The target is a bacterial plasmid stabilization protein.

Target sequence: MNRSFRPEPEASVELEHAALWYEHERPGLGAEFLDAIDATLDRIAQWPDAAPRVGGLPSDVPARRAPVSGFPYHIAYLVMPAAIRILAFAHDNREPGYWFSRVKG

Its site lies mostly on helices, where hydrophobic L15, L20, L34 and L41 mix with acidic E16, E23, D38 and D42. Strand residues F5, P7 and F89 border them.

The binder is a nanobody, numbered sequentially along its chain.

Starting design: QVQLVESGGGLVQAGGSLRLSCAASGISISRYVLAWYRQDPGKQRALVARIISKRLAIYDDSVKGRFTISRDNAKNTVHLQMNSLKPEDTAVYYCNAQPLPSTEEYWGQGTQVTVSS

Folding the sequences together gives this model.
Amino acid sequence: MNRSFRPEPEASVELEHAALWYEHERPGLGAEFLDAIDATLDRIAQWPDAAPRVGGLPSDVPARRAPVSGFPYHIAYLVMPAAIRILAFAHDNREPGYWFSRVKG
Amino acid sequence: QVQLVESGGGLVQAGGSLRLSCAASGISISRYVLAWYRQDPGKQRALVARIISKRLAIYDDSVKGRFTISRDNAKNTVHLQMNSLKPEDTAVYYCNAQPLPSTEEYWGQGTQVTVSS
């Protein structure tokens, strides 16, 4: 299935800020983080329904979350007929649901 | 020294395609957010597409579904595939590289794209 990824504007900012933070920790670590993100997106594209559902949303908003291997992040996403919306690149320690308002985009 | 050199512009009929390329030297693009901007006569440069990672890009609404930005870290290049071109896509297109941890920003010289009706 060749669904395109559609990141929400807030998610794009989160991704760039996280990559920046890791690159400051160690040169090259930001690139490693982005590689892990891309690998997770590949798995989402291949098996879009495999990741666990996100609790606390209405039953008609079937968002899912996928862990990012090697980093304390997960990708929150929503599968659409022709696209996969990326709702958040969320650090695992952030308050659950901080991105829920983004589902209205 | 850092250089971004655009190529691939030119004259094309409406409905046609062009592929813009930007070759970088003096930096490794793997550590940069890469973008294409356009400039219309008398206007400021406007974002067309931005690529954050190999899989993730954002696009101006007017080009979604028609343009695709991509990066090749091994060749140190970034591309803009422009399909279904319209006369309103006529502009000078600029490659841009912005490092994540710094205020430094690099621009190419621009490449002209002209779309005839």
């Amino acid at each position: 299935m060749n669904r395109s990824f559609r990141p929400e504007p807030e998610a794009s900012v989160e991704l760039e800020h996280a990559a920046l933070w890791y690159e400051h920790e160690r040169p090259g670590l930001g690139a490693e983080f982005l590689d892990a993100i891309d690998a997770t997106l590949d798995r989402i594209a291949q098996w879009p329904d495999a990741a666990p559902r996100v609790g606390g949303l209405p039953s008609d908003v079937p968002a899912r979350r996928a862990p990012v291997s090697g980093f304390p992040y997960h990708i929150a996403y929503l599968v659409m007929p022709a696209a996969i919306r990326i709702l958040a690149f969320a650090h695992d320690n952030r308050e659950p649901g901080y991105w829920f308002s983004r589902v209205k985009g | 020294q850092v250089q971004l050199v655009e190529s691939g512009g030119g004259l094309v009929q409406a409905g046609g395609s062009l592929r813009l390329s930007c070759a970088a030297s003096g930096i490794s693009i793997s550590r940069y957010v890469l973008a294409w901007y356009r400039q219309d006569p008398g206007k400021q440069r406007a974002l067309v597409a931005r690529i954050i990672s190999k899989r993730l890009a954002i696009y101006d609404d007017s080009v979604k579904g028609r343009f695709t930005i991509s990066r090749d870290n091994a060749k140190n290049t970034v591309h803009l595939q422009m399909n279904s071109l319209k006369p309103e896509d006529t502009a000078v297109y600029y490659c841009n590289a912005q490092p994540l941890p710094s205020t430094e920003e690099y621009w190419g010289q621009g490449t002209q794209v002209t779309v005839s009706s």

Initially it meets the target mainly through CDR2, with CDR3 touching target L20. It serves as the working design until another outranks it. None of these binders has been made or assayed, so every structure and outcome is a computed prediction.

## Design 1

What happens with I52L/L56Y, both in CDR2?

Prediction: The pair is neutral. Binder Y56 keeps the leucine's contacts with target L41 and F89, reaches P7 and L15, and hydrogen-bonds to S12. Binder L52, however, stops packing against S12, and CDR3 trades a contact with target L20 for one with G30. Gains and losses may cancel.

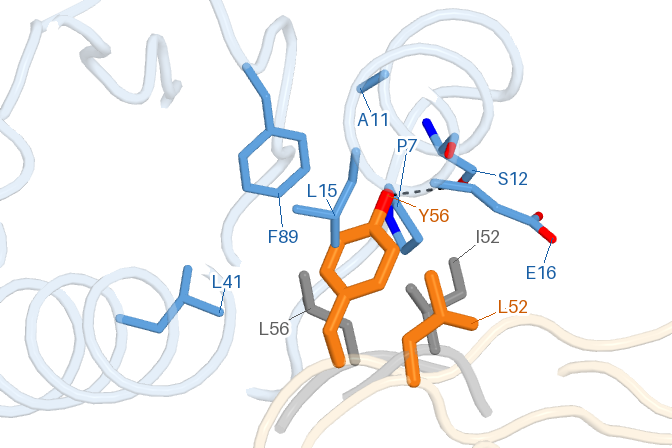
I52L/L56Y near target P7, S12, L15, E16, L41 and F89, with old side chains gray, new ones orange and target residues blue. Here and below, any dashes link polar atoms that lie close in one sampled model; only those that persist from model to model count as bonds in the text.

## Design 2

How does R55H, in CDR2, fare?

Prediction: It ranks level with the working design. The arginine's salt bridge to target D42 becomes a hydrogen bond, the backbone bond to D38 stays, and the ring packs against F5 and L41. Binder K54 now pairs with D42, perhaps making up for the lost charge.

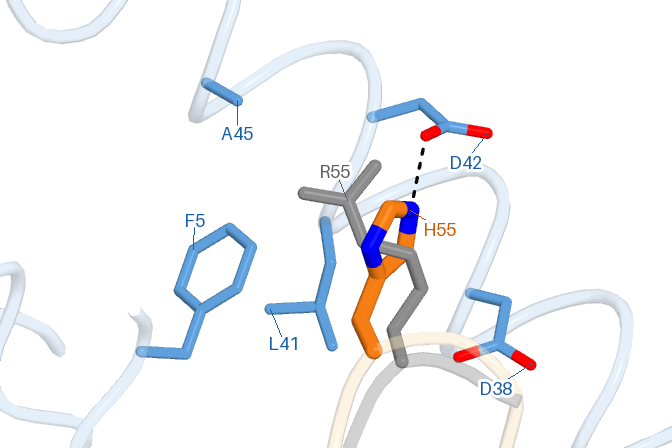
R55H beside target F5, D38, L41 and D42.

## Design 3

What does L56I do on its own?

Prediction: The change is beneficial. Isoleucine retains target L41 and F89 and adds P7 and L15, although binder P101 leaves target L20. Branching nearer the backbone probably fits this hydrophobic patch better. L56I enters the working design.

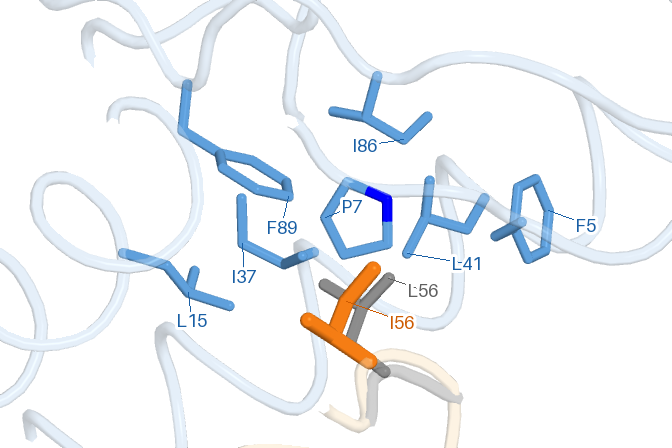
L56I among target P7, L15, L41 and F89.

## Design 4

Where does the CDR2 pair R50Q/I52L rank?

Prediction: It ranks worse. Binder R50 forms a salt bridge with target E16, whereas uncharged glutamine finds no lasting partner. Binder L52 also lets go of E16, and CDR2 loses packing against target L34 and P7. Leaving E16 unpaired is a plausible cost, though both changes may contribute.

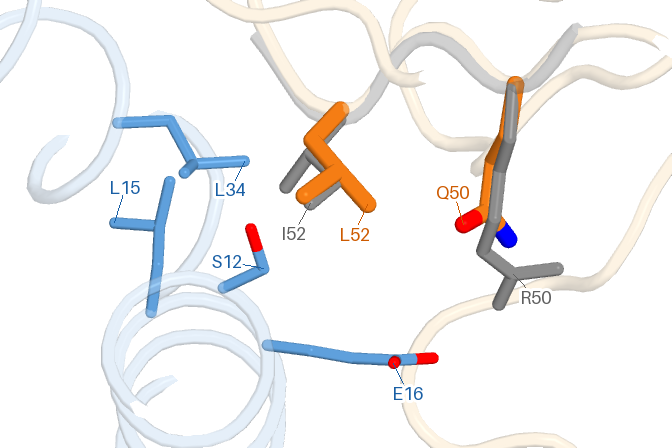
R50Q/I52L near target S12, L15, E16 and L34.

## Design 5

What about I52W/P101H, which enlarges a residue in both CDR2 and CDR3?

Prediction: The ranking hardly moves. Tryptophan covers target S12, L15 and E16 as isoleucine does, and histidine takes proline's place against E23. Binder L100 gains target G30, while CDR2 loses packing against L34 and P7 and the salt bridge to E16. That bridge can apparently go without a net penalty here.

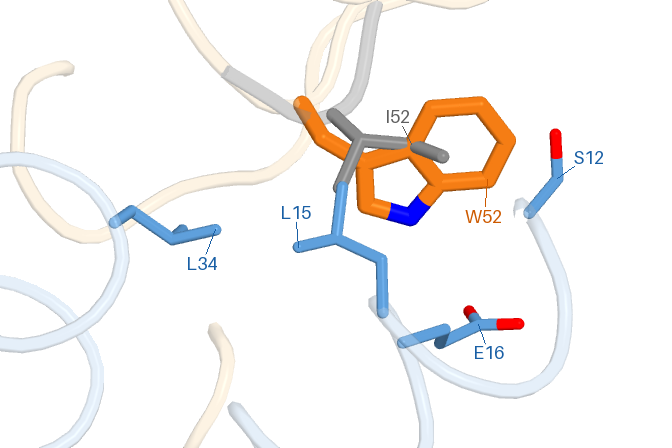
I52W beside target S12, L15, E16 and L34.

## Design 6

And K54V/P101G, which shrinks a residue in each of those loops?

Prediction: This design ranks better. Binder position 54 bonds to target D38 through its backbone, which valine preserves. Glycine gives up proline's packing against target E23 and only grazes L20 and H24, while binder L100 gains G30. A more flexible CDR3 may settle more easily, but neither change is tested alone. Both are carried forward.

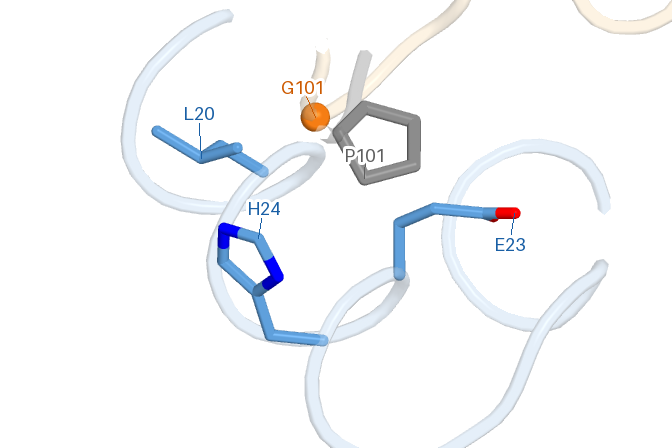
P101G near target L20, E23 and H24.

## Design 7

Does S30Q, in CDR1, make a difference?

Prediction: It is neutral. Serine merely brushes target A31, and the longer glutamine brushes D35 too. Such glancing contact at the rim probably counts for little.

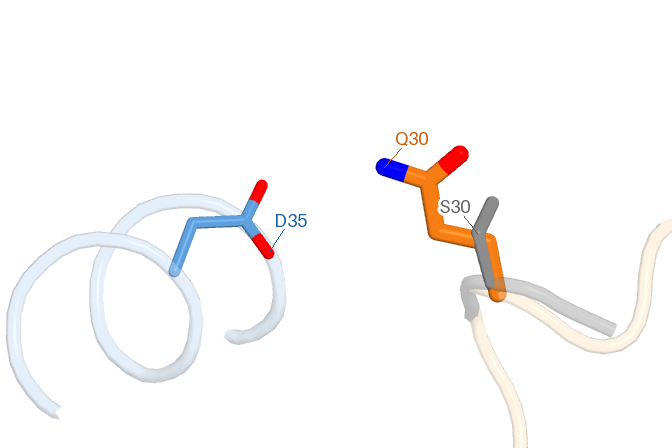
S30Q beside target D35.

## Design 8

What follows from R55K/L100V, in CDR2 and CDR3?

Prediction: The combination is deleterious. Lysine keeps the bonds to target D38 and D42 but loses F5. Binder L100 lies against target E23, G30 and L34, whereas the shorter valine packs only against L20. Reduced coverage of the helices may be the cost.

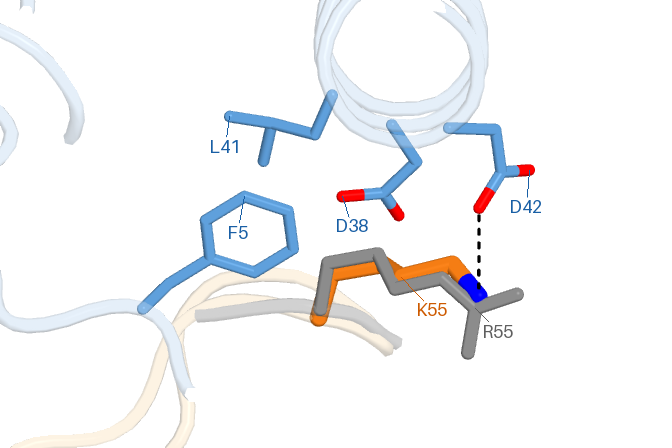
R55K beside target F5, D38, L41 and D42.

## Design 9

How does the CDR2 change A57V rank?

Prediction: It ranks far worse. Alanine and valine both make only slight contact with target P7, so the contacts do not explain the drop. The extra bulk might disturb the binder's own loop.

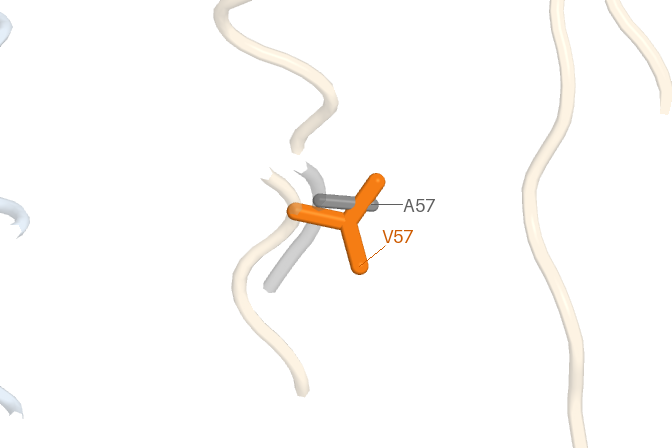
A57V, with no target residue near enough to be drawn.

## Design 10

What is the effect of R31W/I58N, in CDR1 and CDR2?

Prediction: The design ranks worse. Binder R31 skims target E23, G28 and A31, while tryptophan packs against A31 alone. Binder N58 replaces isoleucine's packing on target S12 with a hydrogen bond. Losing either the positive charge near E23 or the hydrophobic cover could be responsible.

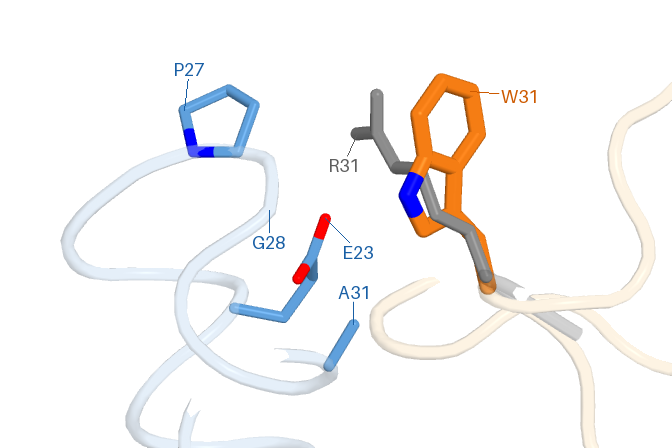
R31W near target E23, P27, G28 and A31.

## Design 11

How does CDR2 respond to R50Y/S53V?

Prediction: The pair is strongly deleterious. Tyrosine packs against target E16 and hydrogen-bonds to it, but the salt bridge is gone. Valine still touches target L34, yet lacks serine's hydroxyl for bonding to D38. Binder R55 loses its packing and backbone bond to D38 as well. Crowding that carboxylate with a nonpolar group probably hurts.

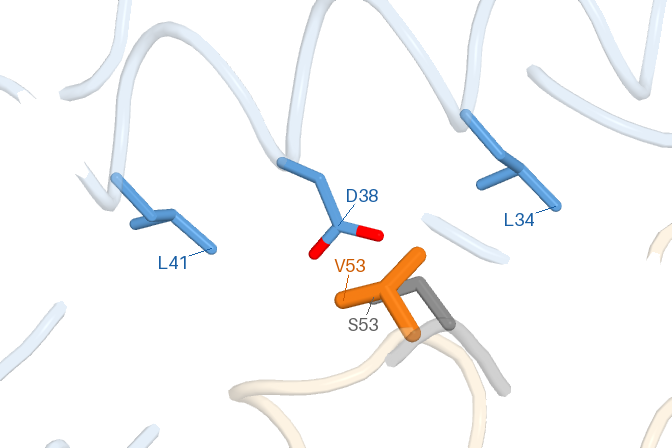
S53V beside target L34, D38 and L41.

## Design 12

What if the pair at binder positions 55 and 100 is R55K/L100I?

Prediction: This version is neutral. Lysine reproduces arginine's contacts, including target F5, and isoleucine keeps E23 and G30 while exchanging L34 for A19. Only position 100 differs from design 8, so that loss points to valine, probably too short to span the patch.

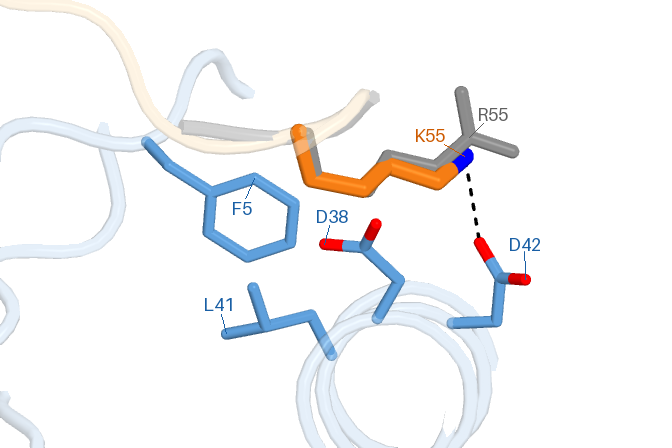
R55K near target F5, D38, L41 and D42.

## Design 13

What do two methionines in CDR2, S53M/I56M, bring?

Prediction: They rank far worse, and the complex cannot be modelled reliably. In the working design, binder S53 bonds to target D38 and I56 fills the patch around L15 and F89. Methionine cannot replace the hydroxyl, and long, flexible chains may fit poorly in either place.

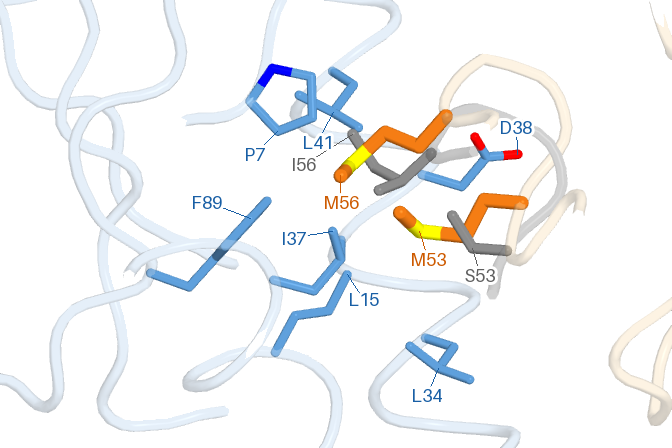
S53M/I56M near target P7, L15, L34, D38, L41 and F89.

## Design 14

How does R31K/R50G, in CDR1 and CDR2, compare?

Prediction: It is strongly deleterious, with no dependable binding arrangement. Lysine conserves the charge near target E23, but glycine removes the whole side chain that pairs with E16. That makes R50G the likelier cause, though the pair cannot settle it.

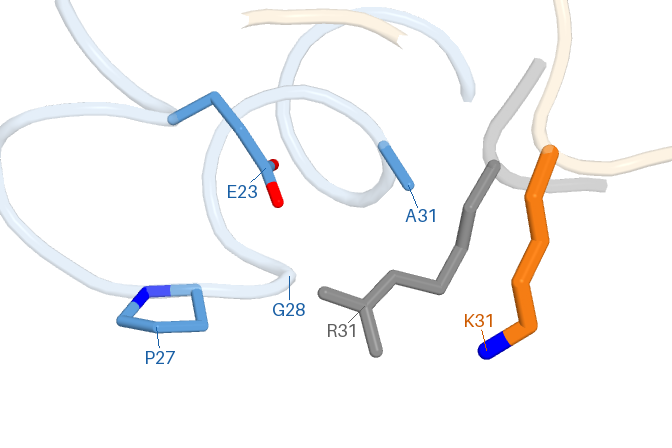
R31K near target E23, P27, G28 and A31.

## Design 15

What does V33F do in CDR1?

Prediction: It ranks worse. Valine lightly touches target E16, whereas phenylalanine packs against E16 and L20, and binder I52 loses target L34. The ring may crowd its neighbours, costing more than it adds.

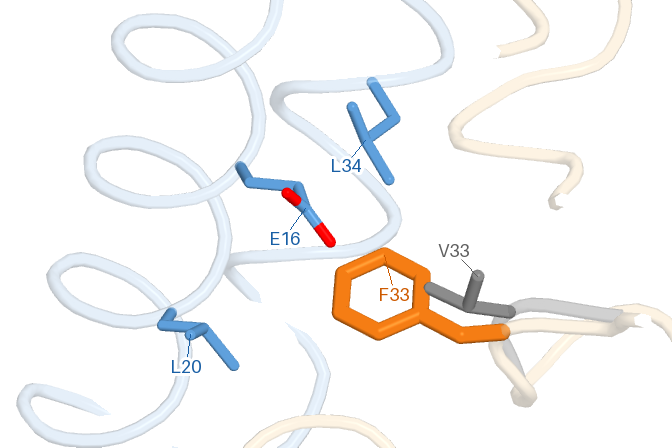
V33F beside target E16, L20 and L34.

## Design 16

Where does I52S/L100V, in CDR2 and CDR3, land?

Prediction: It ranks far worse, and its placement on the target is uncertain. Binder I52 covers target L15, E16 and L34, and L100 covers E23, G30 and L34. Shortening both, and making one polar, probably removes too much hydrophobic contact.

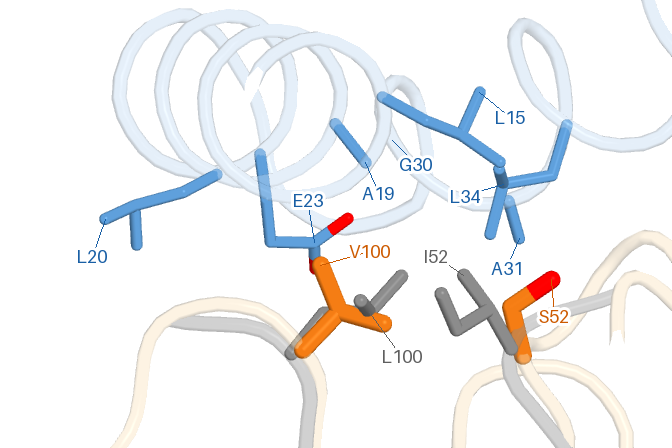
I52S/L100V laid onto the working design's pose, near target L15, E23, G30 and L34.

## Design 17

What comes of I56V/L100F, in CDR2 and CDR3?

Prediction: The pair is beneficial. Phenylalanine keeps target E23, G30 and L34 and extends to A19 and L20. Valine releases target L41 but retains P7, L15 and F89, while binder I52 regains S12. The ring's broader coverage is a plausible explanation, although the changes are not separated. Both join the working design.

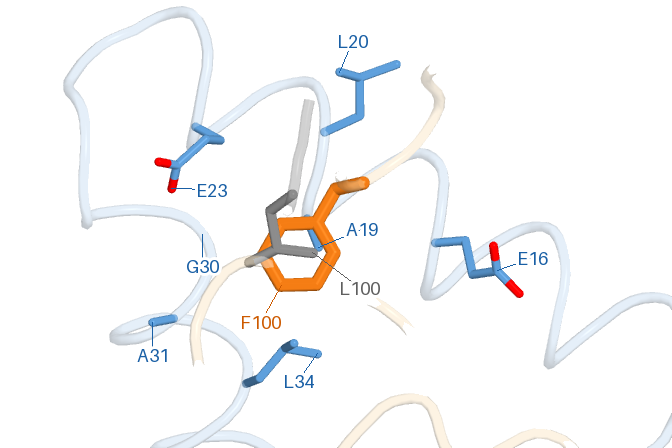
L100F among target A19, L20, E23, G30 and L34.

## The resulting binder

Design 17 is the best overall. It carries K54V/L56V/L100F/P101G relative to the start and ranks far better, with a confidently modelled interface.

Final sequence: QVQLVESGGGLVQAGGSLRLSCAASGISISRYVLAWYRQDPGKQRALVARIISVRVAIYDDSVKGRFTISRDNAKNTVHLQMNSLKPEDTAVYYCNAQPFGSTEEYWGQGTQVTVSS

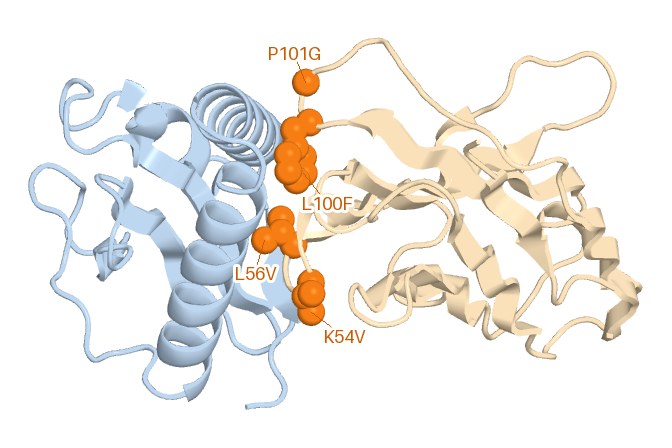
The final complex, with the target pale blue, the binder pale orange and side chains that differ from the start as orange spheres.

## What does this target want?

The predictions favor hydrophobic packing flanked by partners for the target's acids. Binder position 56 suits isoleucine or valine against target P7, L15 and F89. Position 52 suits a substantial hydrophobic residue over target L15 and E16. At binder position 100, leucine and isoleucine serve, and the best design has phenylalanine spanning target A19, L20, E23, G30 and L34, next to a flexible glycine at binder position 101.

Target D38 is held by the hydroxyl of binder S53 and the backbone at positions 54 and 55. Arginine at binder position 55 pairs with target D42, and lysine or histidine is tolerated. Binder R50 and R31 pair with target E16 and E23 in the final model.

The predictions disfavor phenylalanine at binder position 33 and valine at 57 or 100. Designs that replace S53 or R50, or put serine at 52, also rank worse, although that evidence comes only from paired changes.